Shaping a nanobody against a bacterial alpha/beta hydrolase

A protein surface that mixes oily and charged side chains poses an awkward problem: a binder must cover the oily parts closely without stripping water from polar groups that it cannot pair. The target here, an alpha/beta hydrolase from Pseudomonadota, offered such a surface, spread over loops and short stretches of helix. All structures and changes in binding described below came from computation, not from experiment.

Target sequence: MHFYKLLILVLAVAVSSARAELPDYQAFTAQGTHLLLWVSSERGRAEPEVQAAQKLATQGVEVWSLDPLYAYFLPQLSRSMDAISQQDMADWLRSALASGKRVSVLAVSRAAVPVLRAAALLEPAQRRQIGVVLMYPNLYTVAEPLAAPDYLDLGPLKGLRVRILQPRRSAATPWLPGLVEHLKVYGATVESVVLENVREGYWARETPTEFEIAEGRRMDGLLLREMKALGQK

Starting nanobody: EVQLQASGGGLVQPGGSLRLSCAASGIIVSSYIMSWYRQAPGKQREVVATILTNGTIVYQDSVEGRFTISRDMAKNTVYLQMNSLKPEDTAVYFCNAKKFLSDGGGYWGQGTQVTVSS

Backbone model:
């Protein structure tokens, strides 16, 4: 069994230091009842994401931070996400449910693909126990010029609650209604929120606006609100 | 004990070919994510090709169409066939074996030098 939580417990080195033993996978422990699986984009895990995970842990939310392309030693390309094993990711989701905590998953950009495909492999009862936050999800195939985008095939998502966080300043934002409908076709319950005045990946821009800097520092608050919204259903 | 033995590097002219080998012992290559990395002087190590346990292959953009990763189950060996070599392919090449959510960086072979120059 490839459960992350079990491997960490077997190593028994949690007391040796505060640093993660697995650089492509990092746990931020907390005593609360919530667990957030944070799946970074194809651009890798950024330092502001680590800082937000640390802040969430001080507020009682355990975080499992995964850089999936690093975990698979894949090139940092969007198409690498499509190659990630659905079964491996589903096993990881099941290990999170086995914690007994309330599970939410954040997937950024093309990380939505392995997360949603993994969710589709879960039993319907398990799927009802998780909520997914998608930050500017990239579920698109190669689009023809001047045409609406096509989407990757997913599996059945009935019972899955999904919230989409879509930056206003993104070329993909006009297609948000179509993306919402696409996920509903697979049976997911979907709501979307447009994030005003920010671009995709605003927490890690080379030349961020002052507003983007402020919003980047508030990612923990944003995610707490989203996790609460997932629970109201 | 797990060992990965990388070999096959050398000096070639631009446009030439080389075949790198990574012979594994202590693991079965089909049960691991197998990758070739390279590191040029003063640069970060980068993944050039990965073959997953299910046989799915992904290449870095700069090598796709020129490099081919493969596995030989009978020899428990992973290959990197490198064709149409360019000076920018000059680097130390490493093979790696890793399982998902394992002990960090997985198992690394010793590097083999590839030099492409006229």

Residues are numbered sequentially along each chain, without an antibody numbering scheme. Every mutation was in the nanobody, and each trial was built on, and compared with, the best design so far.

The first trial combined V58L and D103Y. In CDR2, V58 lay against the target's L74, P75 and S80, while D103 in CDR3 had no lasting contact. The pair was predicted to weaken binding and was dropped. No reliable pose emerged, so crowding by the longer leucine is only one possible explanation.

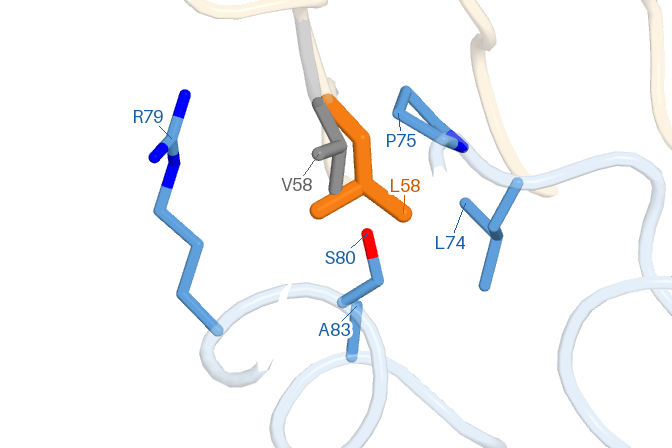
V58L beside target L74, P75 and S80, with the old side chain gray, the new one orange and target residues blue. Throughout, dashed lines are the polar contacts of just the one model drawn; the description keeps to bonds found in a majority of the models.

Next came T50M and K98W. T50, in CDR2, hydrogen-bonded to the backbone of target F73 and touched L74; K98, in CDR3, rested on target A71 and F73. This variant was expected to reduce affinity and was set aside. Its placement was uncertain, but methionine has no hydroxyl to keep threonine's hydrogen bond, and tryptophan may have been too bulky.

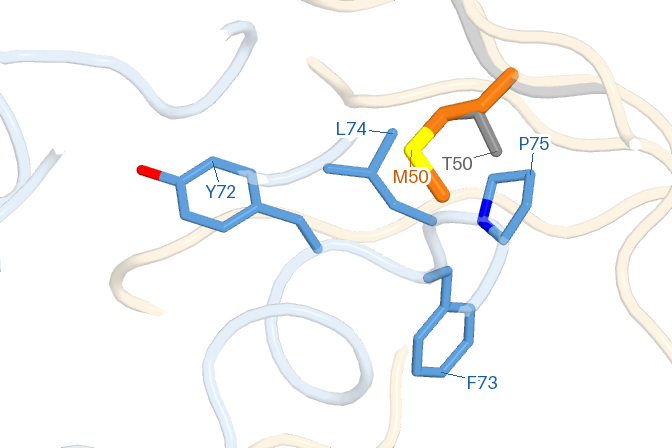
T50M near target Y72, F73, L74 and P75.

The third trial paired T50I with L52I, changing the same threonine and a CDR2 leucine that touched target A83. The variant was predicted to bind more weakly, and the starting design stayed. Again the pose was unresolved. Both replacements of T50 had removed its hydroxyl, which suggests that the hydrogen bond mattered, although neither was tested alone.

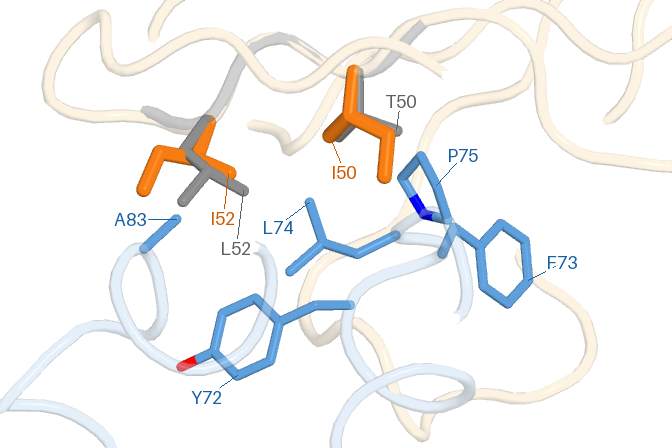
T50I and L52I with target F73, L74 and A83.

F100L replaced a CDR3 ring that sat against the target's A71, Y72 and D88. It was predicted to be harmful and was not kept. With no dependable pose, the contacts could not say why.

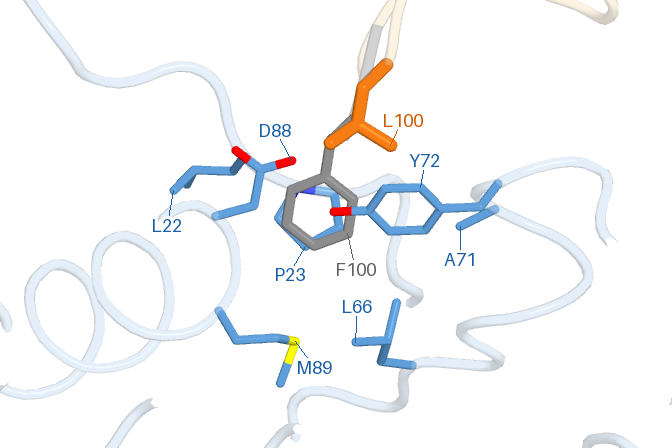
F100L among target L66, A71, Y72 and D88.

The fifth trial made S35H in CDR1 and K99E in CDR3. S35 hydrogen-bonded to the backbone of target F73, whereas K99 had no steady partner. Together they were expected to reduce affinity, and both were discarded. The complex could not be modelled with confidence. Histidine may not fit where a small serine reaches the backbone, but the charge reversal could also have contributed.

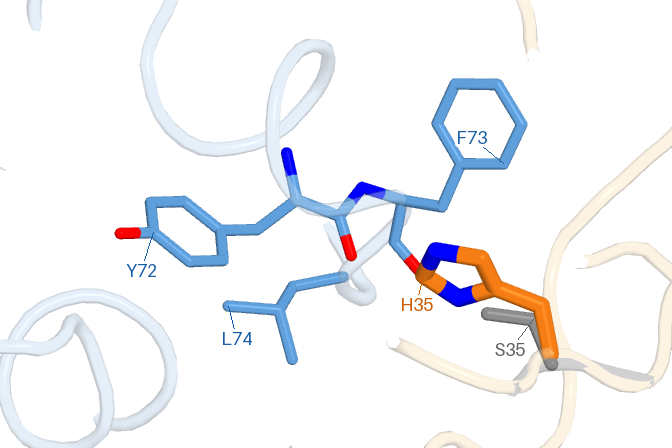
S35H next to target Y72, F73 and L74.

N96G and S102V followed, both in CDR3. N96 lay against target F73, and S102 made no consistent contact. This design was predicted to bind much more tightly and became the best design so far. The pose shifted: G96 only grazed F73, and V102 brushed target D24 and Y25. Elsewhere, the nanobody's S35 now pressed against F73 and its Q60 against target L77. Removing the asparagine side chain may have let F73 settle differently, while valine offered more nonpolar surface, but their shares could not be separated.

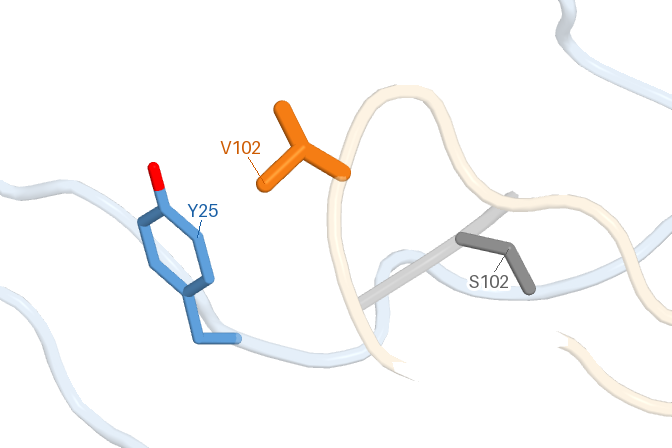
S102V near target Y25.

The seventh trial combined L52I and T53R in CDR2, where L52 touched target A83 and T53 had no regular partner. The pair was predicted to strengthen binding and was carried forward. In a shifted pose, I52 still met A83, S35 lost its packing on F73, and R53 formed a salt bridge with target D88. Arginine's long, positive side chain suits an acid beyond threonine's reach, making that bridge the likeliest reason, though an unproven one.

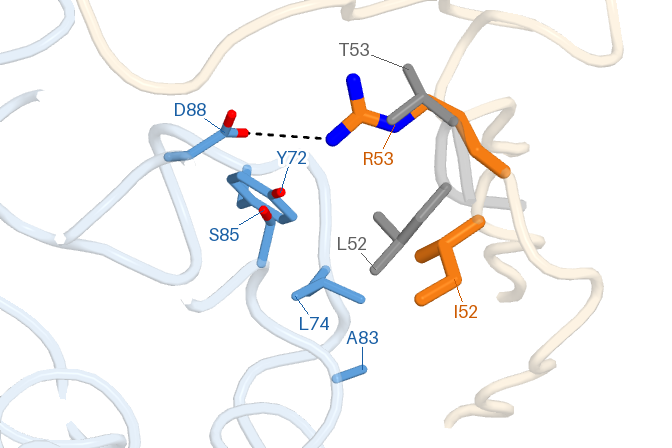
L52I and T53R with target Y72, A83 and D88.

G96N and D103S were tried next. G96 skimmed target F73, and D103 lightly touched target D24. The variant was predicted to bind far more weakly and was rejected. It had no trustworthy pose. The result fit the idea that position 96 needed to stay small, but the loss of the aspartate could also have mattered.

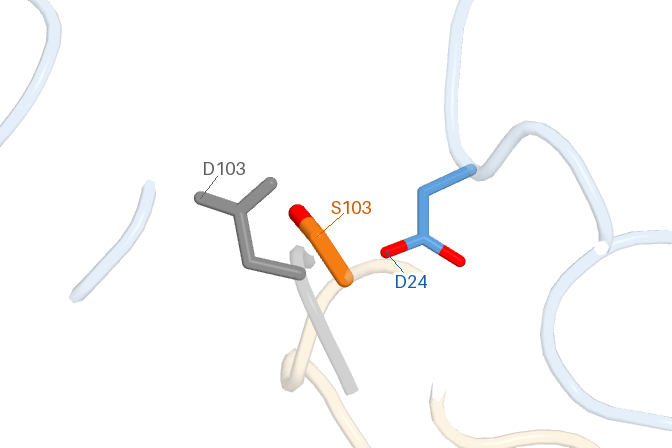
D103S beside target D24.

The ninth trial made R53S and V102S. R53 held the salt bridge to target D88, and V102 by now rested on target W92. These mutations were predicted to be harmful, so arginine and valine stayed. The pose moved, leaving S53 without a steady contact and S102 just grazing target D24, although the nanobody's I52 gained target Y72. Serine could probably replace neither the charge pairing nor the nonpolar cover.

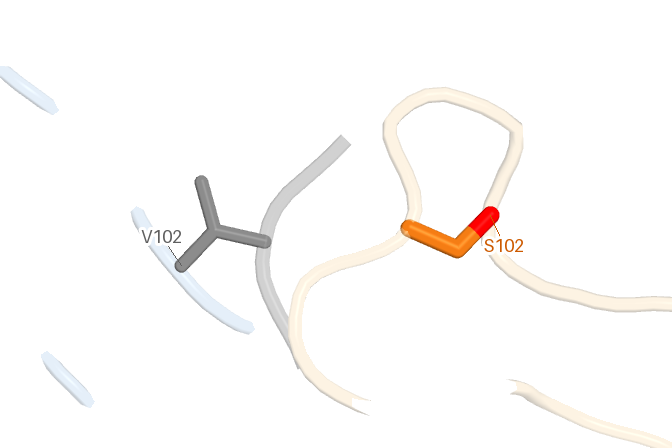
V102S, with no target residue close enough to be drawn.

T56S trimmed a CDR2 residue that at this stage had no stable contact. It was predicted to be harmless, with no real gain, and threonine was retained. Despite a shift in pose, serine found no partner either, so the missing methyl group probably mattered little.

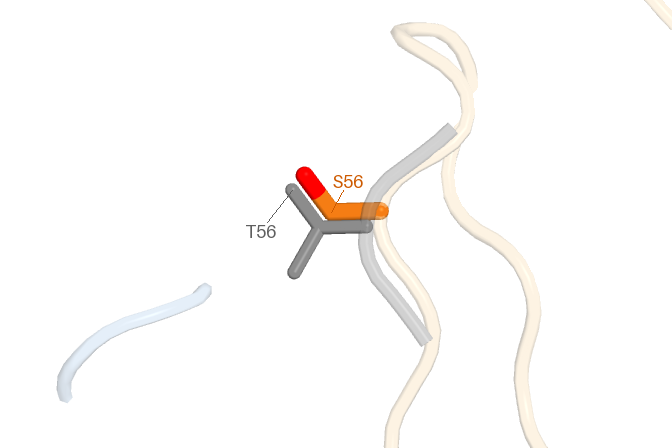
T56S, with no target residue near enough to be shown.

The eleventh trial joined I33W to L101N. I33, in CDR1, lay on target Y72, and L101, in CDR3, on target L66 and Y72. The pair was expected to reduce affinity sharply and was abandoned. No convincing pose was found. Tryptophan may have crowded Y72, and asparagine would be a poor cover for a nonpolar patch.

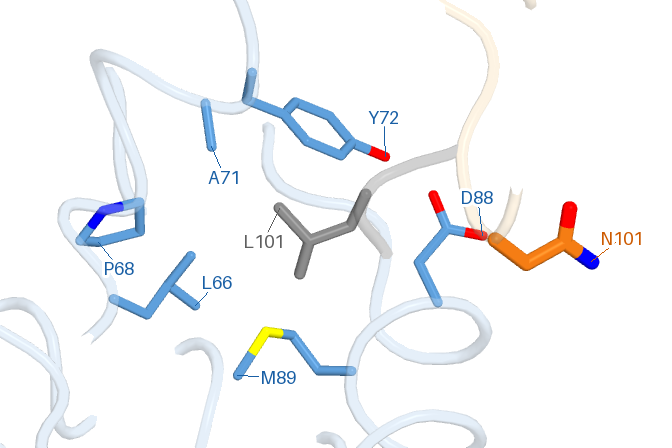
L101N among target L66, Y72, D88 and M89.

F100N then changed a ring that now made only glancing contact with target D88. The mutation was predicted to be helpful, giving a new best design so far. N100 itself only brushed target A71, Y72 and D88. The gains lay elsewhere: the nanobody's S35 packed on F73 again, R53 hydrogen-bonded to Y72, and Y107 reached target A18. A small polar residue may have let its neighbours settle once the ring had little to cover. F100L had been tested in the starting design, where the ring was more engaged, so the two trials were not directly comparable.

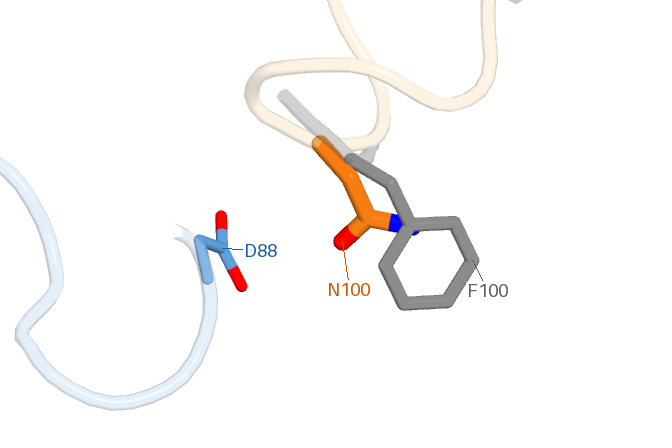
F100N near target D88.

I33F put an aromatic ring in place of the isoleucine lying on target Y72. On its own, it was predicted to weaken binding greatly, and it was not adopted. F33 touched both Y72 and L74, and the nanobody's K98, L101 and V102 picked up contacts. However, R53 lost its hydrogen bond to Y72, V58 lost L74, and L101 lost a backbone hydrogen bond to D88. The ring apparently disturbed a close fit, as tryptophan may have done earlier. Extra contacts need not make up for the ones they displace.

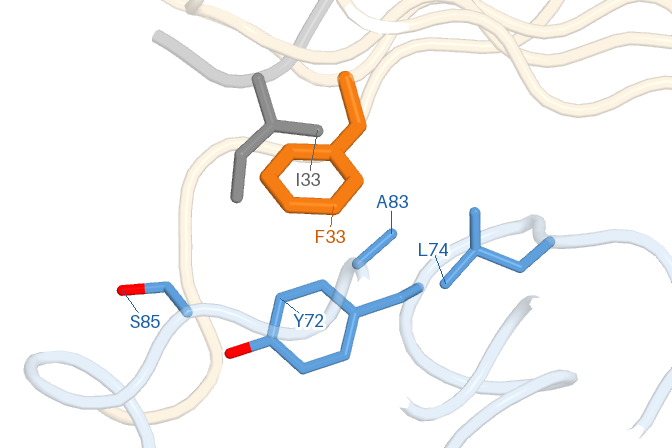
I33F with target Y72, L74 and A83.

Another trial combined L101F and V102G. L101 packed against target L66, Y72, D88 and M89, its backbone hydrogen-bonding to D88; V102 covered target D24, Y25, L66 and W92. The variant was predicted to bind much more weakly and was dropped. F101 added W92 but lost the hydrogen bond, and G102 made only a backbone hydrogen bond to D24. The nanobody's Y37 gained packing on F73 while S35 lost it. Stripping away valine's nonpolar cover was a plausible cause, consistent with the trial that included V102S, though phenylalanine may have shared the blame.

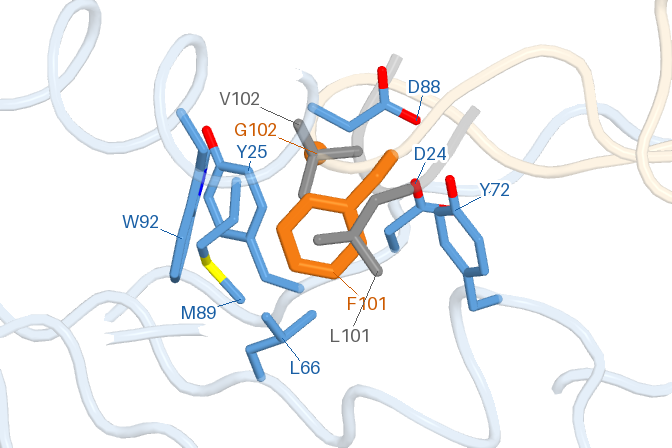
L101F and V102G with target Y25, L66, D88 and W92.

The best design overall carried L52I, T53R, N96G, F100N and S102V. It had a confidently modelled interface and was predicted to bind far more tightly than the start.

Final nanobody: EVQLQASGGGLVQPGGSLRLSCAASGIIVSSYIMSWYRQAPGKQREVVATIIRNGTIVYQDSVEGRFTISRDMAKNTVYLQMNSLKPEDTAVYFCGAKKNLVDGGGYWGQGTQVTVSS

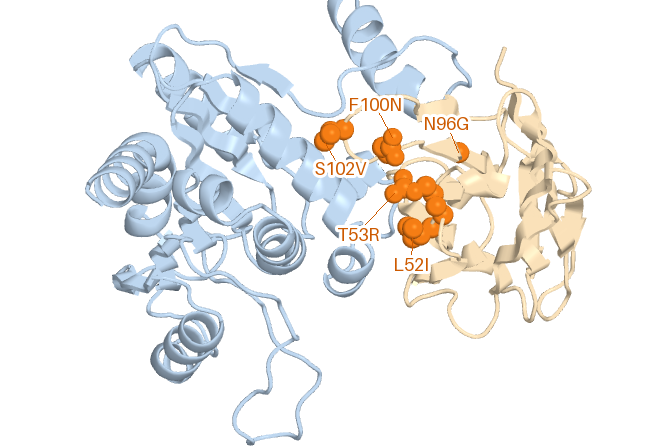
The final complex, with the target pale blue, the nanobody pale orange and side chains that differ from the start as orange spheres.

The predictions favor a close fit around the target's Y72 to P75 stretch. On the nanobody, that means isoleucine at 33, small hydroxyl side chains at 35 and 50 for the F73 backbone, valine at 58 and probably glycine at 96. They favor aliphatic residues at 101 and 102 over the target's L66, M89 and W92, arginine at 53 for its D88, and, in this final setting, asparagine at 100. The nanobody's D61 and E64 paired with target R79 in both the starting and final models, but were never varied. The things to avoid appear to be aromatic bulk at 33, loss of the hydroxyls at 35 and 50, and polar or missing side chains at 101 and 102, with the caution that most of these were tested only in pairs.